Researcher: The target is a DprA winged helix domain-containing protein from Luteitalea sp. TBR-22.

Target sequence: MAFRLLLSGGMNQRAHPSFNRPEALQRVVGEYLEMPGLSLSASQAARLWHLDARQCEQLLEVLVDRHFLHRTSRGLYVRPSQH

Starting nanobody sequence: QVQLQESGGGTVQPGGSLKLSCSAAPEPNLLIFYMGWFRQAPGQEREFVAGINLFGDSTYYADSVKGRFTISRDNAMNAVYLQMNSVKAEDTAVYYCAATTLGVPLPSVTGELYWGQGTQVTVSS

In silico complex, binder last:
């Protein structure tokens, strides 16, 4: 609900009832804004937030594509430097 | 991309108040991370006024407007507002709504920065 853009984009919402992608995306963004120093692998993030591992990695990669997160060479997702 | 529409501009007396509105119509699947306002007076460069994050819970302002202007956001409508109080002659400018689909705050963002057509605010006696 909070991510109307993702829902309004014609995603197959009913084919994936066990995972609320828009709500999860908003939650992940919120977590990194609350804790700017957060550094997690995709598997660590999935365990911490009780998310499906594949969907969690997809969310993190979207946020990298949007320059909200950076994926390090060691596979950790971090916020870019805050100046 | 993102289409932005401003409204609410006009003439206001010094010390008065005015509220600007901006609605966003993004393409499907585009997340707008930050929205805000810039302004440009004749002969001057466009300058940042106020910004707000996608949740509406973090706002930030240029020093020249702190304490006088308030930005707010209606997430259900992808709309932002600028409440202008205690306006001064130097607030006279064209005000532009801005939005970015990148996770970098205004005004720092480079690329994927979208603008409205602008709305005139004139502070005169």
């Amino acid at each position: 609900m909070a991510f109307r853009l993702l829902l309004s984009g014609g995603m197959n919402q009913r084919a994936h009832p066990s995972f609320n992608r828009p709500e999860a995306l908003q939650r992940v963004v919120g977590e990194y804004l609350e804790m700017p120093g957060l550094s997690l692998s995709a598997s660590q993030a999935a365990r911490l937030w009780h998310l499906d591992a594949r969907q969690c990695e997809q969310l993190l990669e979207v946020l990298v594509d949007r320059h909200f997160l950076h994926r390090t060479s060691r596979g950790l997702y971090v916020r870019p430097s805050q100046h | 991309q993102v289409q932005l529409q401003e409204s609410g501009g006009g003439t206001v007396q010094p010390g008065g108040s005015l509220k600007l509105s901006c609605s966003a119509a993004p393409e499907p699947n585009l997340l707008i991370f930050y929205m805000g306002w810039f302004r440009q007076a004749p002969g001057q460069e466009r300058e940042f006024v106020a910004g707000i994050n996608l949740f509406g819970d973090s706002t930030y302002y240029a020093d020249s407007v702190k304490g006088r202007f308030t930005i707010s956001r209606d997430n259900a409508m992808n709309a932002v507002y600028l409440q202008m109080n205690s306006v001064k002659a130097e607030d006279t400018a064209v005000y532009y709504c801005a939005a970015t689909t990148l996770g970098v705050p205004l005004p720092s963002v480079t690329g994927e920065l979208y603008w409205g057509q602008g709305t005139q605010v004139t502070v005169s006696s």

Modeller: All structures and binding changes here are computed predictions, not measurements.

Researcher: Consider F33L/G103R/E112L, numbered sequentially along the nanobody. Phe33 in CDR1 rests on target Val29, Leu63, Arg66 and Phe68. In CDR3, Gly103 makes a backbone-to-backbone hydrogen bond with that arginine, and Glu112 a salt bridge. Does this raise, lower or preserve predicted binding?

Modeller: It lowers it, and the nanobody has no reliable placement. Losing a ring, losing an acid or adding a positive charge could each contribute. The starting design remains the template, our best so far.

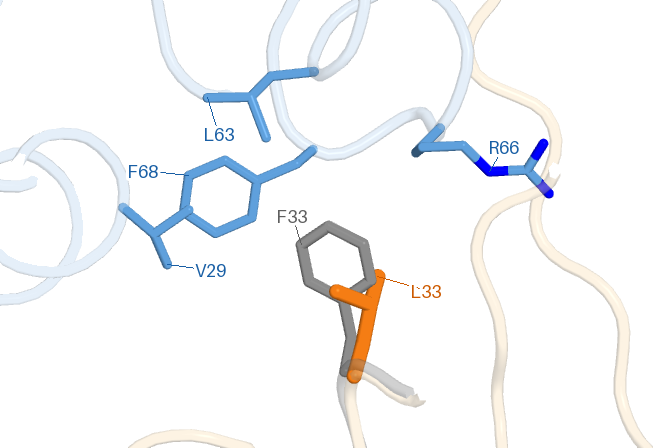
F33L near target Val29, Leu63, Arg66 and Phe68, overlaid on the template's pose, with the old side chain gray, the new one orange and target residues blue. In every panel, a dashed line is a polar contact in that particular model; the discussion ignores those that don't recur across predictions.

Researcher: Binder Leu102 in CDR3 lies against target Arg66 and His67. Is L102V expected to increase affinity?

Modeller: No, a decrease is expected, with an uncertain pose. Valine is shorter and may not reach that surface as well.

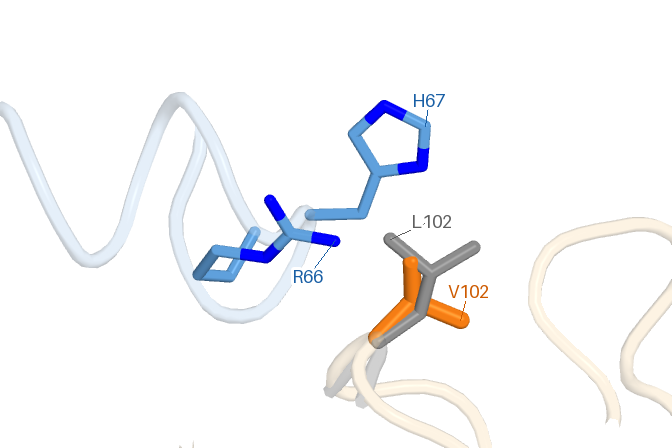
L102V beside target Arg66 and His67, on the template's pose.

Researcher: Can G103R alone, at the glycine bonded to target Arg66's backbone, out-bind the template in the predictions?

Modeller: No, it falls short, and no dependable pose emerges. A long, positive side chain probably sits badly so near the target's own arginine.

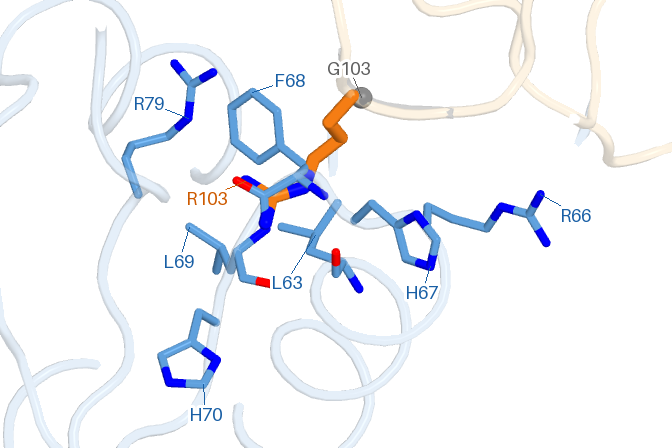
G103R near target Arg66, His67, Phe68 and Arg79, on the template's pose.

Researcher: E112Y replaces the binder's salt-bridge partner for target Arg66. Does the modelled variant bind more tightly?

Modeller: No, less tightly, and its position is unclear. Tyrosine can hydrogen bond, but it presumably cannot make up for the lost negative charge.

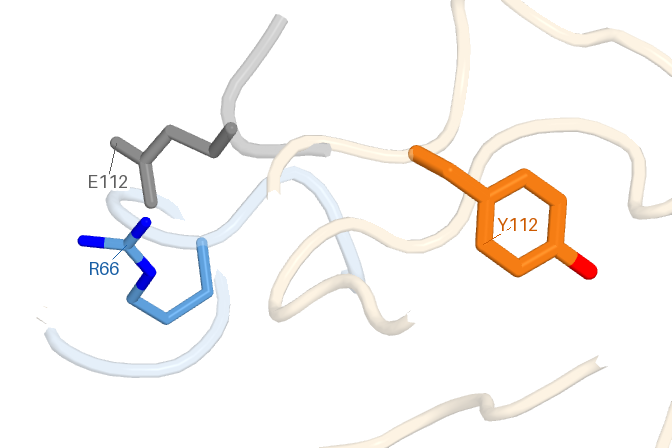
E112Y beside target Arg66, on the template's pose.

Researcher: Binder Val104 in CDR3 only grazes target His67. How should V104P rank against the template in predicted binding?

Modeller: Below it, without a trustworthy pose. So light a contact explains little, though proline may force the loop into a less suitable shape.

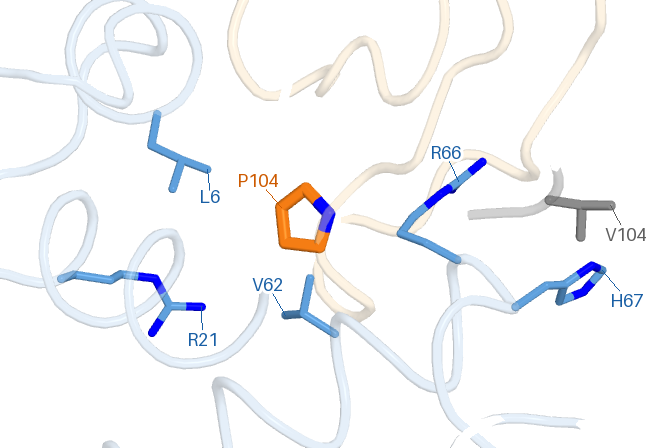
V104P near target Arg21, Arg66 and His67, on the template's pose.

Researcher: Consider L31I/F55L/G103N. Binder Leu31 in CDR1 touches target Leu25, Phe55 in CDR2 covers target Val29, Gly30 and Leu33, and Gly103 has its backbone bond to Arg66. What happens to predicted binding?

Modeller: It rises greatly, and this becomes the template. The pose shifts: Ile31 meets target Leu25, Gln26 and Val29, while Leu55 touches only Leu33. Asn103 keeps the backbone bond, adds a hydrogen bond to target His67's backbone, and nestles against His67 and Phe68. Binder Pro28 and Leu54 gain contacts with target Pro22 and Leu33 respectively, while Phe33 leaves Leu63 and Thr101 loses a backbone bond to Arg66. Broader helix packing and a better grip on the target's loop are plausible reasons, but no replacement can be credited alone.

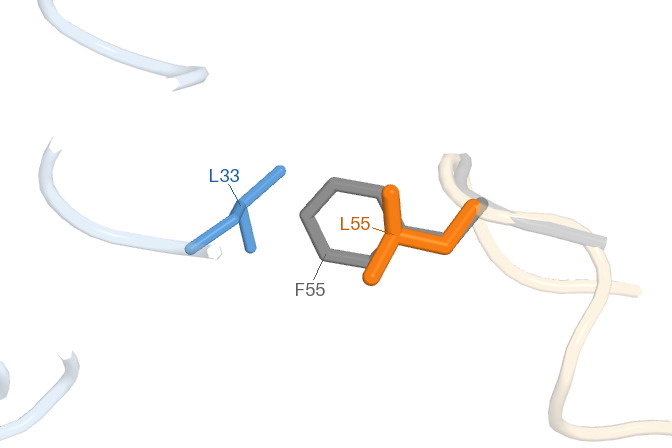
F55L beside target Leu33, with the old binder laid onto the new pose.

Researcher: Binder Phe33 now rests on target Arg66 and Phe68. Is F33W expected to increase affinity?

Modeller: No, a large decrease is expected, with no settled pose. Tryptophan's double ring may be too bulky here.

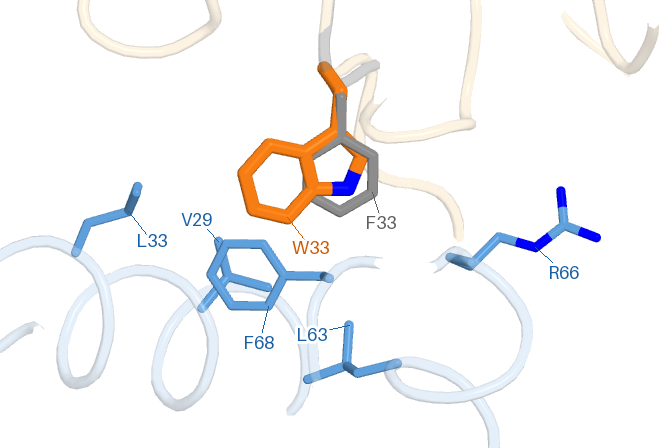
F33W among target Val29, Leu63, Arg66 and Phe68, on the template's pose.

Researcher: Binder Glu112 now lies along target Arg66 as well as pairing with its charge. Can E112G out-bind the template in the predictions?

Modeller: No, it falls far short. The nanobody sits differently and Gly112 makes no lasting target contact, suggesting that the glutamate helps hold the orientation.

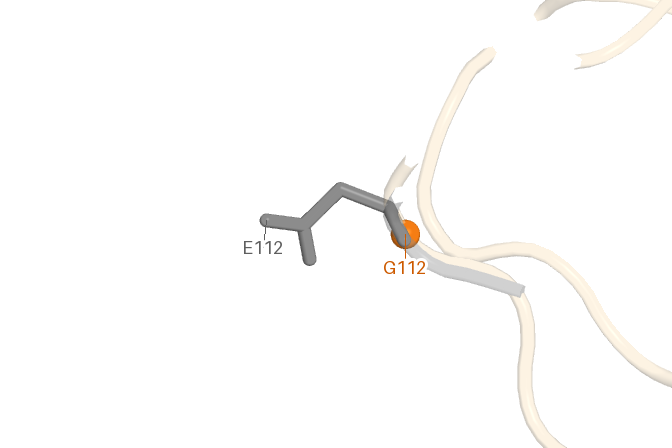
E112G, with the old binder laid onto the new pose and no target residue close enough to draw.

Researcher: In F33E/T101Y/E112D, all three original residues touch target Arg66: Phe33 by packing, also against Phe68, Thr101 in CDR3 by a hydrogen bond, and Glu112 by its salt bridge. Is the variant predicted to bind more tightly?

Modeller: No, much less tightly. In a different pose, Glu33 just brushes target Pro22, and neither Tyr101 nor Asp112 keeps a target contact. Disturbing three partners of Arg66 together probably undoes that anchor.

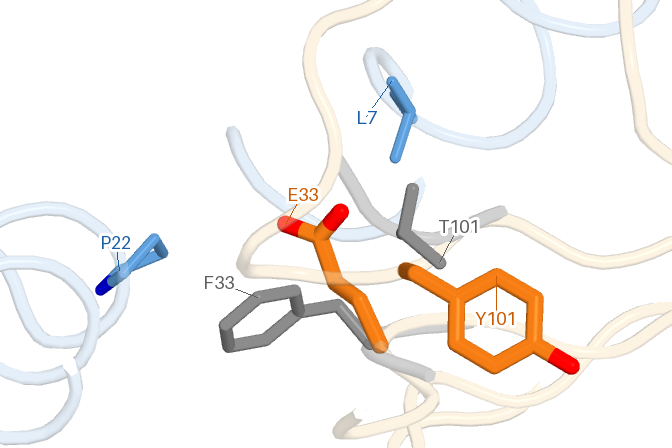
F33E and T101Y with target Leu7 and Pro22, the old binder laid onto the new pose.

Researcher: T101E changes only the threonine that hydrogen bonds to target Arg66. How should its predicted binding rank?

Modeller: Far below the template's. Yet Glu101 lies against Arg66 and forms a salt bridge. Binder Asn29 gains target Pro22 as Pro28 loses it, and Phe33 regains target Val29. These contacts don't explain the drop; a new salt bridge is no guarantee of improvement.

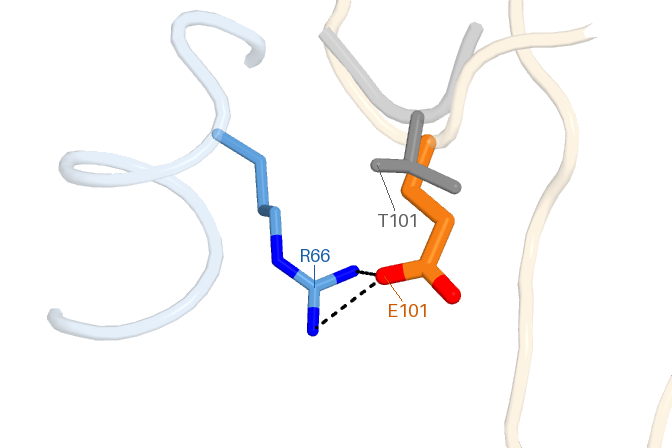
T101E beside target Arg66.

Researcher: Consider I31D, where the binder's isoleucine meets target Leu25, Gln26 and Val29. Does predicted binding rise, fall or hold?

Modeller: It falls sharply, leaving no credible pose. Burying a charge against this largely hydrophobic helix face is likely to be costly.

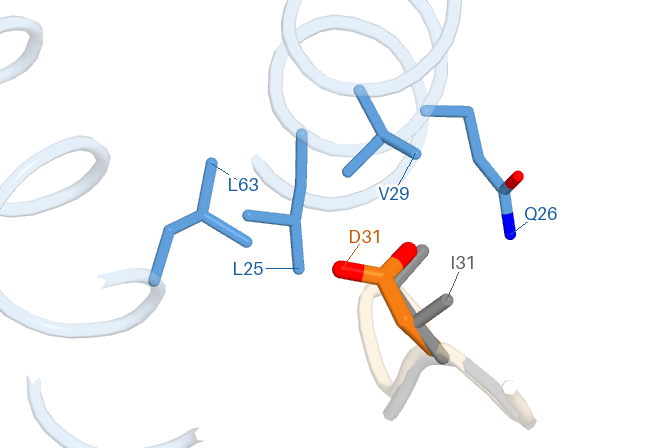
I31D near target Leu25, Gln26 and Val29, on the template's pose.

Researcher: Binder Leu55 touches target Leu33, Asn103 holds the Arg66 to Phe68 stretch, and Glu112 pairs with Arg66. Is L55F/N103G/E112Y expected to increase affinity?

Modeller: No, a large decrease is expected, and the placement is unreliable. This restores two starting residues and repeats E112Y, which was unfavorable alone, so it cannot separate the value of Leu55 from that of Asn103.

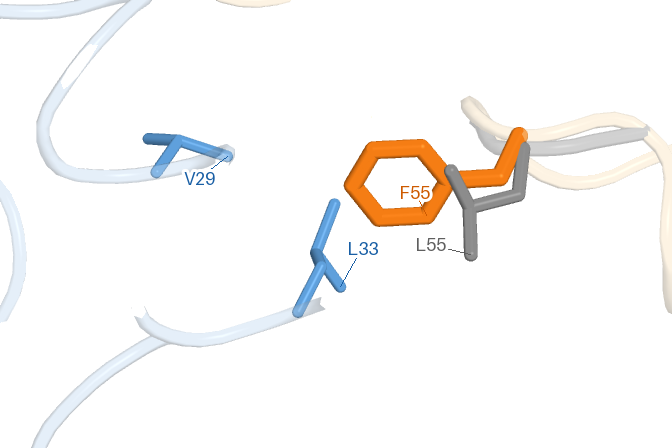
L55F near target Val29 and Leu33, on the template's pose.

Researcher: Next is I31V/L102I/E112N. Binder Ile31 spans target Leu25, Gln26 and Val29, while Leu102 and Glu112 both lie against Arg66. Can it out-bind the template in the predictions?

Modeller: No, it falls short. Val31 reaches only Leu25, and Asn112 offers Arg66 a hydrogen bond instead of a salt bridge. Ile102 touches Arg66 and His67, and Thr101 regains its backbone bond to Arg66. Thinner helix coverage and the lost charge may outweigh those gains.

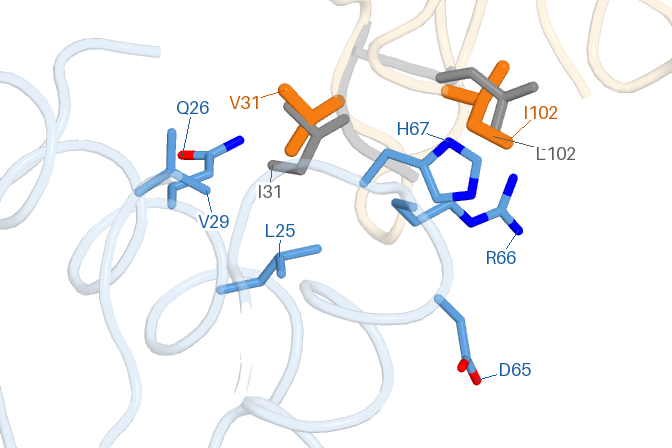
I31V and L102I with target Leu25, Gln26, Val29, Arg66 and His67.

Researcher: Binder Tyr34 in CDR1 has no consistent target contact. Does the modelled Y34H variant bind more tightly than the template?

Modeller: Yes, more tightly, and it becomes the template. His34 also makes no consistent contact, so the interface offers no direct explanation. An indirect effect on the nanobody's loops is possible.

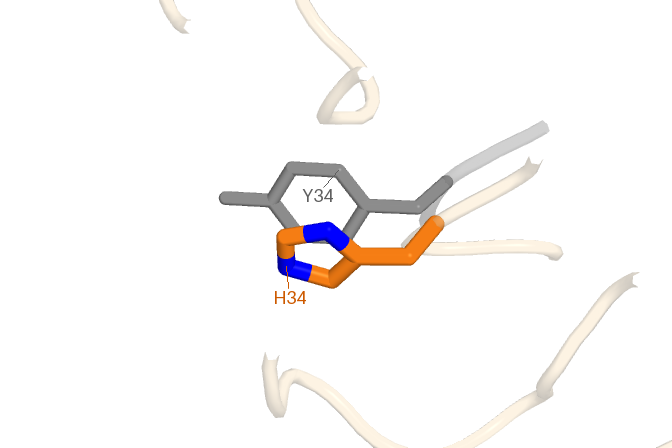
Y34H, with no target residue close enough to draw.

Researcher: Binder Phe33 now touches only target Phe68, Leu102 touches Arg66, and Asn103 bonds to the backbones of Arg66 and His67. How should F33W/L102E/N103K rank in predicted binding?

Modeller: Far below the template, with no convincing pose. F33W was already unfavorable alone, and Lys103 echoes the positive charge of G103R. The effect of Glu102 cannot be separated out.

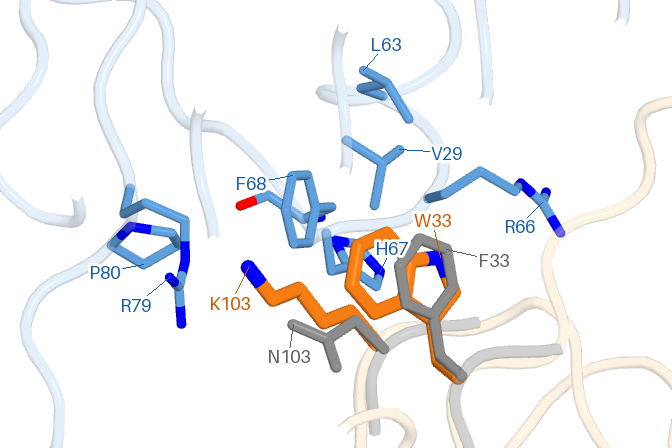
N103K and F33W near target Val29, Arg66, His67 and Phe68, on the template's pose.

Researcher: Consider T101I, at the binder threonine that hydrogen bonds to target Arg66. Does it raise, lower or preserve predicted binding?

Modeller: It lowers it greatly, and the pose is doubtful. Isoleucine keeps threonine's branching but is larger and lacks the hydroxyl. Since glutamate also fares poorly, both small size and that hydroxyl may matter.

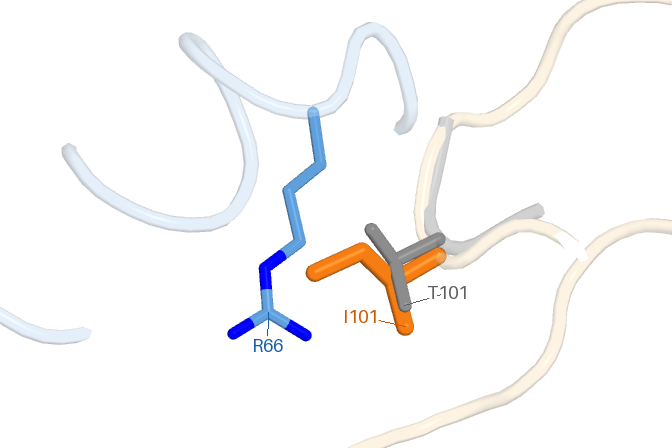
T101I beside target Arg66.

Researcher: Binder Leu102 rests against target Arg66. Is L102F expected to increase affinity?

Modeller: No, little change is expected, so the template keeps leucine. Phe102 touches both Arg66 and His67. There seems to be room for a larger hydrophobic group, but no reward for it.

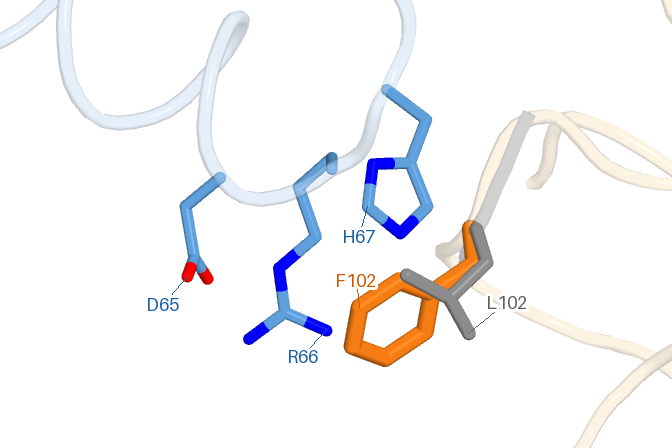
L102F near target Asp65, Arg66 and His67.

Researcher: Binder Pro28 in CDR1 sits on target Pro22, while Thr101 and Leu102 contact Arg66. Can P28L/T101S/L102V out-bind the template in the predictions?

Modeller: No, it falls far short and cannot be placed reliably. L102V was unfavorable in the starting design, and losing proline may loosen CDR1. Serine keeps a hydroxyl, but its own effect is unknown.

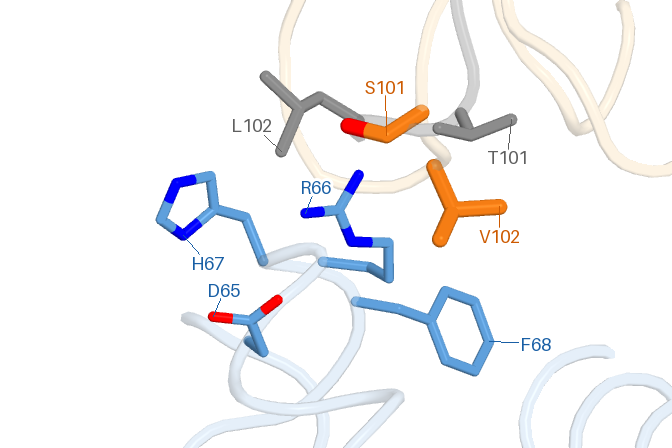
L102V and T101S near target Asp65, Arg66, His67 and Phe68, on the template's pose.

Researcher: Binder Asn29 in CDR1 touches target Arg21 and Pro22, Thr101 bonds to Arg66, and Thr110 in CDR3 has no regular target contact. Is N29D/T101D/T110R predicted to bind more tightly?

Modeller: No, much less tightly, and the pose is unresolved. Acids near target arginines look attractive, but Asp101 may share the disadvantage of Glu101. The other two replacements could also contribute.

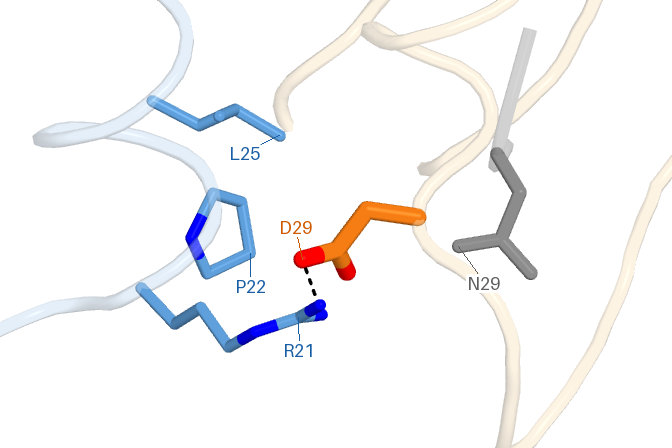
N29D near target Arg21, Pro22 and Leu25.

Researcher: Which design is best overall?

Modeller: The one carrying L31I/Y34H/F55L/G103N. It is predicted to bind far better than the starting design, with moderate confidence in its interface.

Final sequence: QVQLQESGGGTVQPGGSLKLSCSAAPEPNLIIFHMGWFRQAPGQEREFVAGINLLGDSTYYADSVKGRFTISRDNAMNAVYLQMNSVKAEDTAVYYCAATTLNVPLPSVTGELYWGQGTQVTVSS

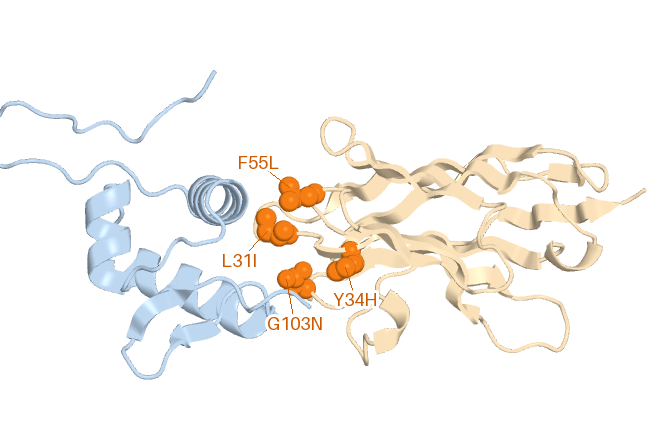
The final complex, with the target pale blue, the binder pale orange and side chains that differ from the start as orange spheres.

Researcher: What does this target want from a binder?

Modeller: The predictions favor a grip on target Arg66 and the loop after it. On the binder, that means a glutamate at 112 for the salt bridge, a small hydroxyl-bearing threonine at 101, and leucine or phenylalanine at 102. Neutral Asn103 hydrogen bonds to the target's backbone, with Val104 against His67 and Phe33 against Phe68.

Along the target's helical surface, they favor mostly hydrophobic packing: binder Ile31 on Leu25, Gln26 and Val29, Leu55 on Leu33, and Pro28 and Asn29 around Pro22. Ile31, Leu55 and Asn103 are supported as a set, while His34 helps without a steady contact.

They argue against removing the charge at binder position 112, or introducing a charge at 31, tryptophan at 33, an acid or larger side chain at 101, valine at 102, a positive side chain at 103 or proline at 104.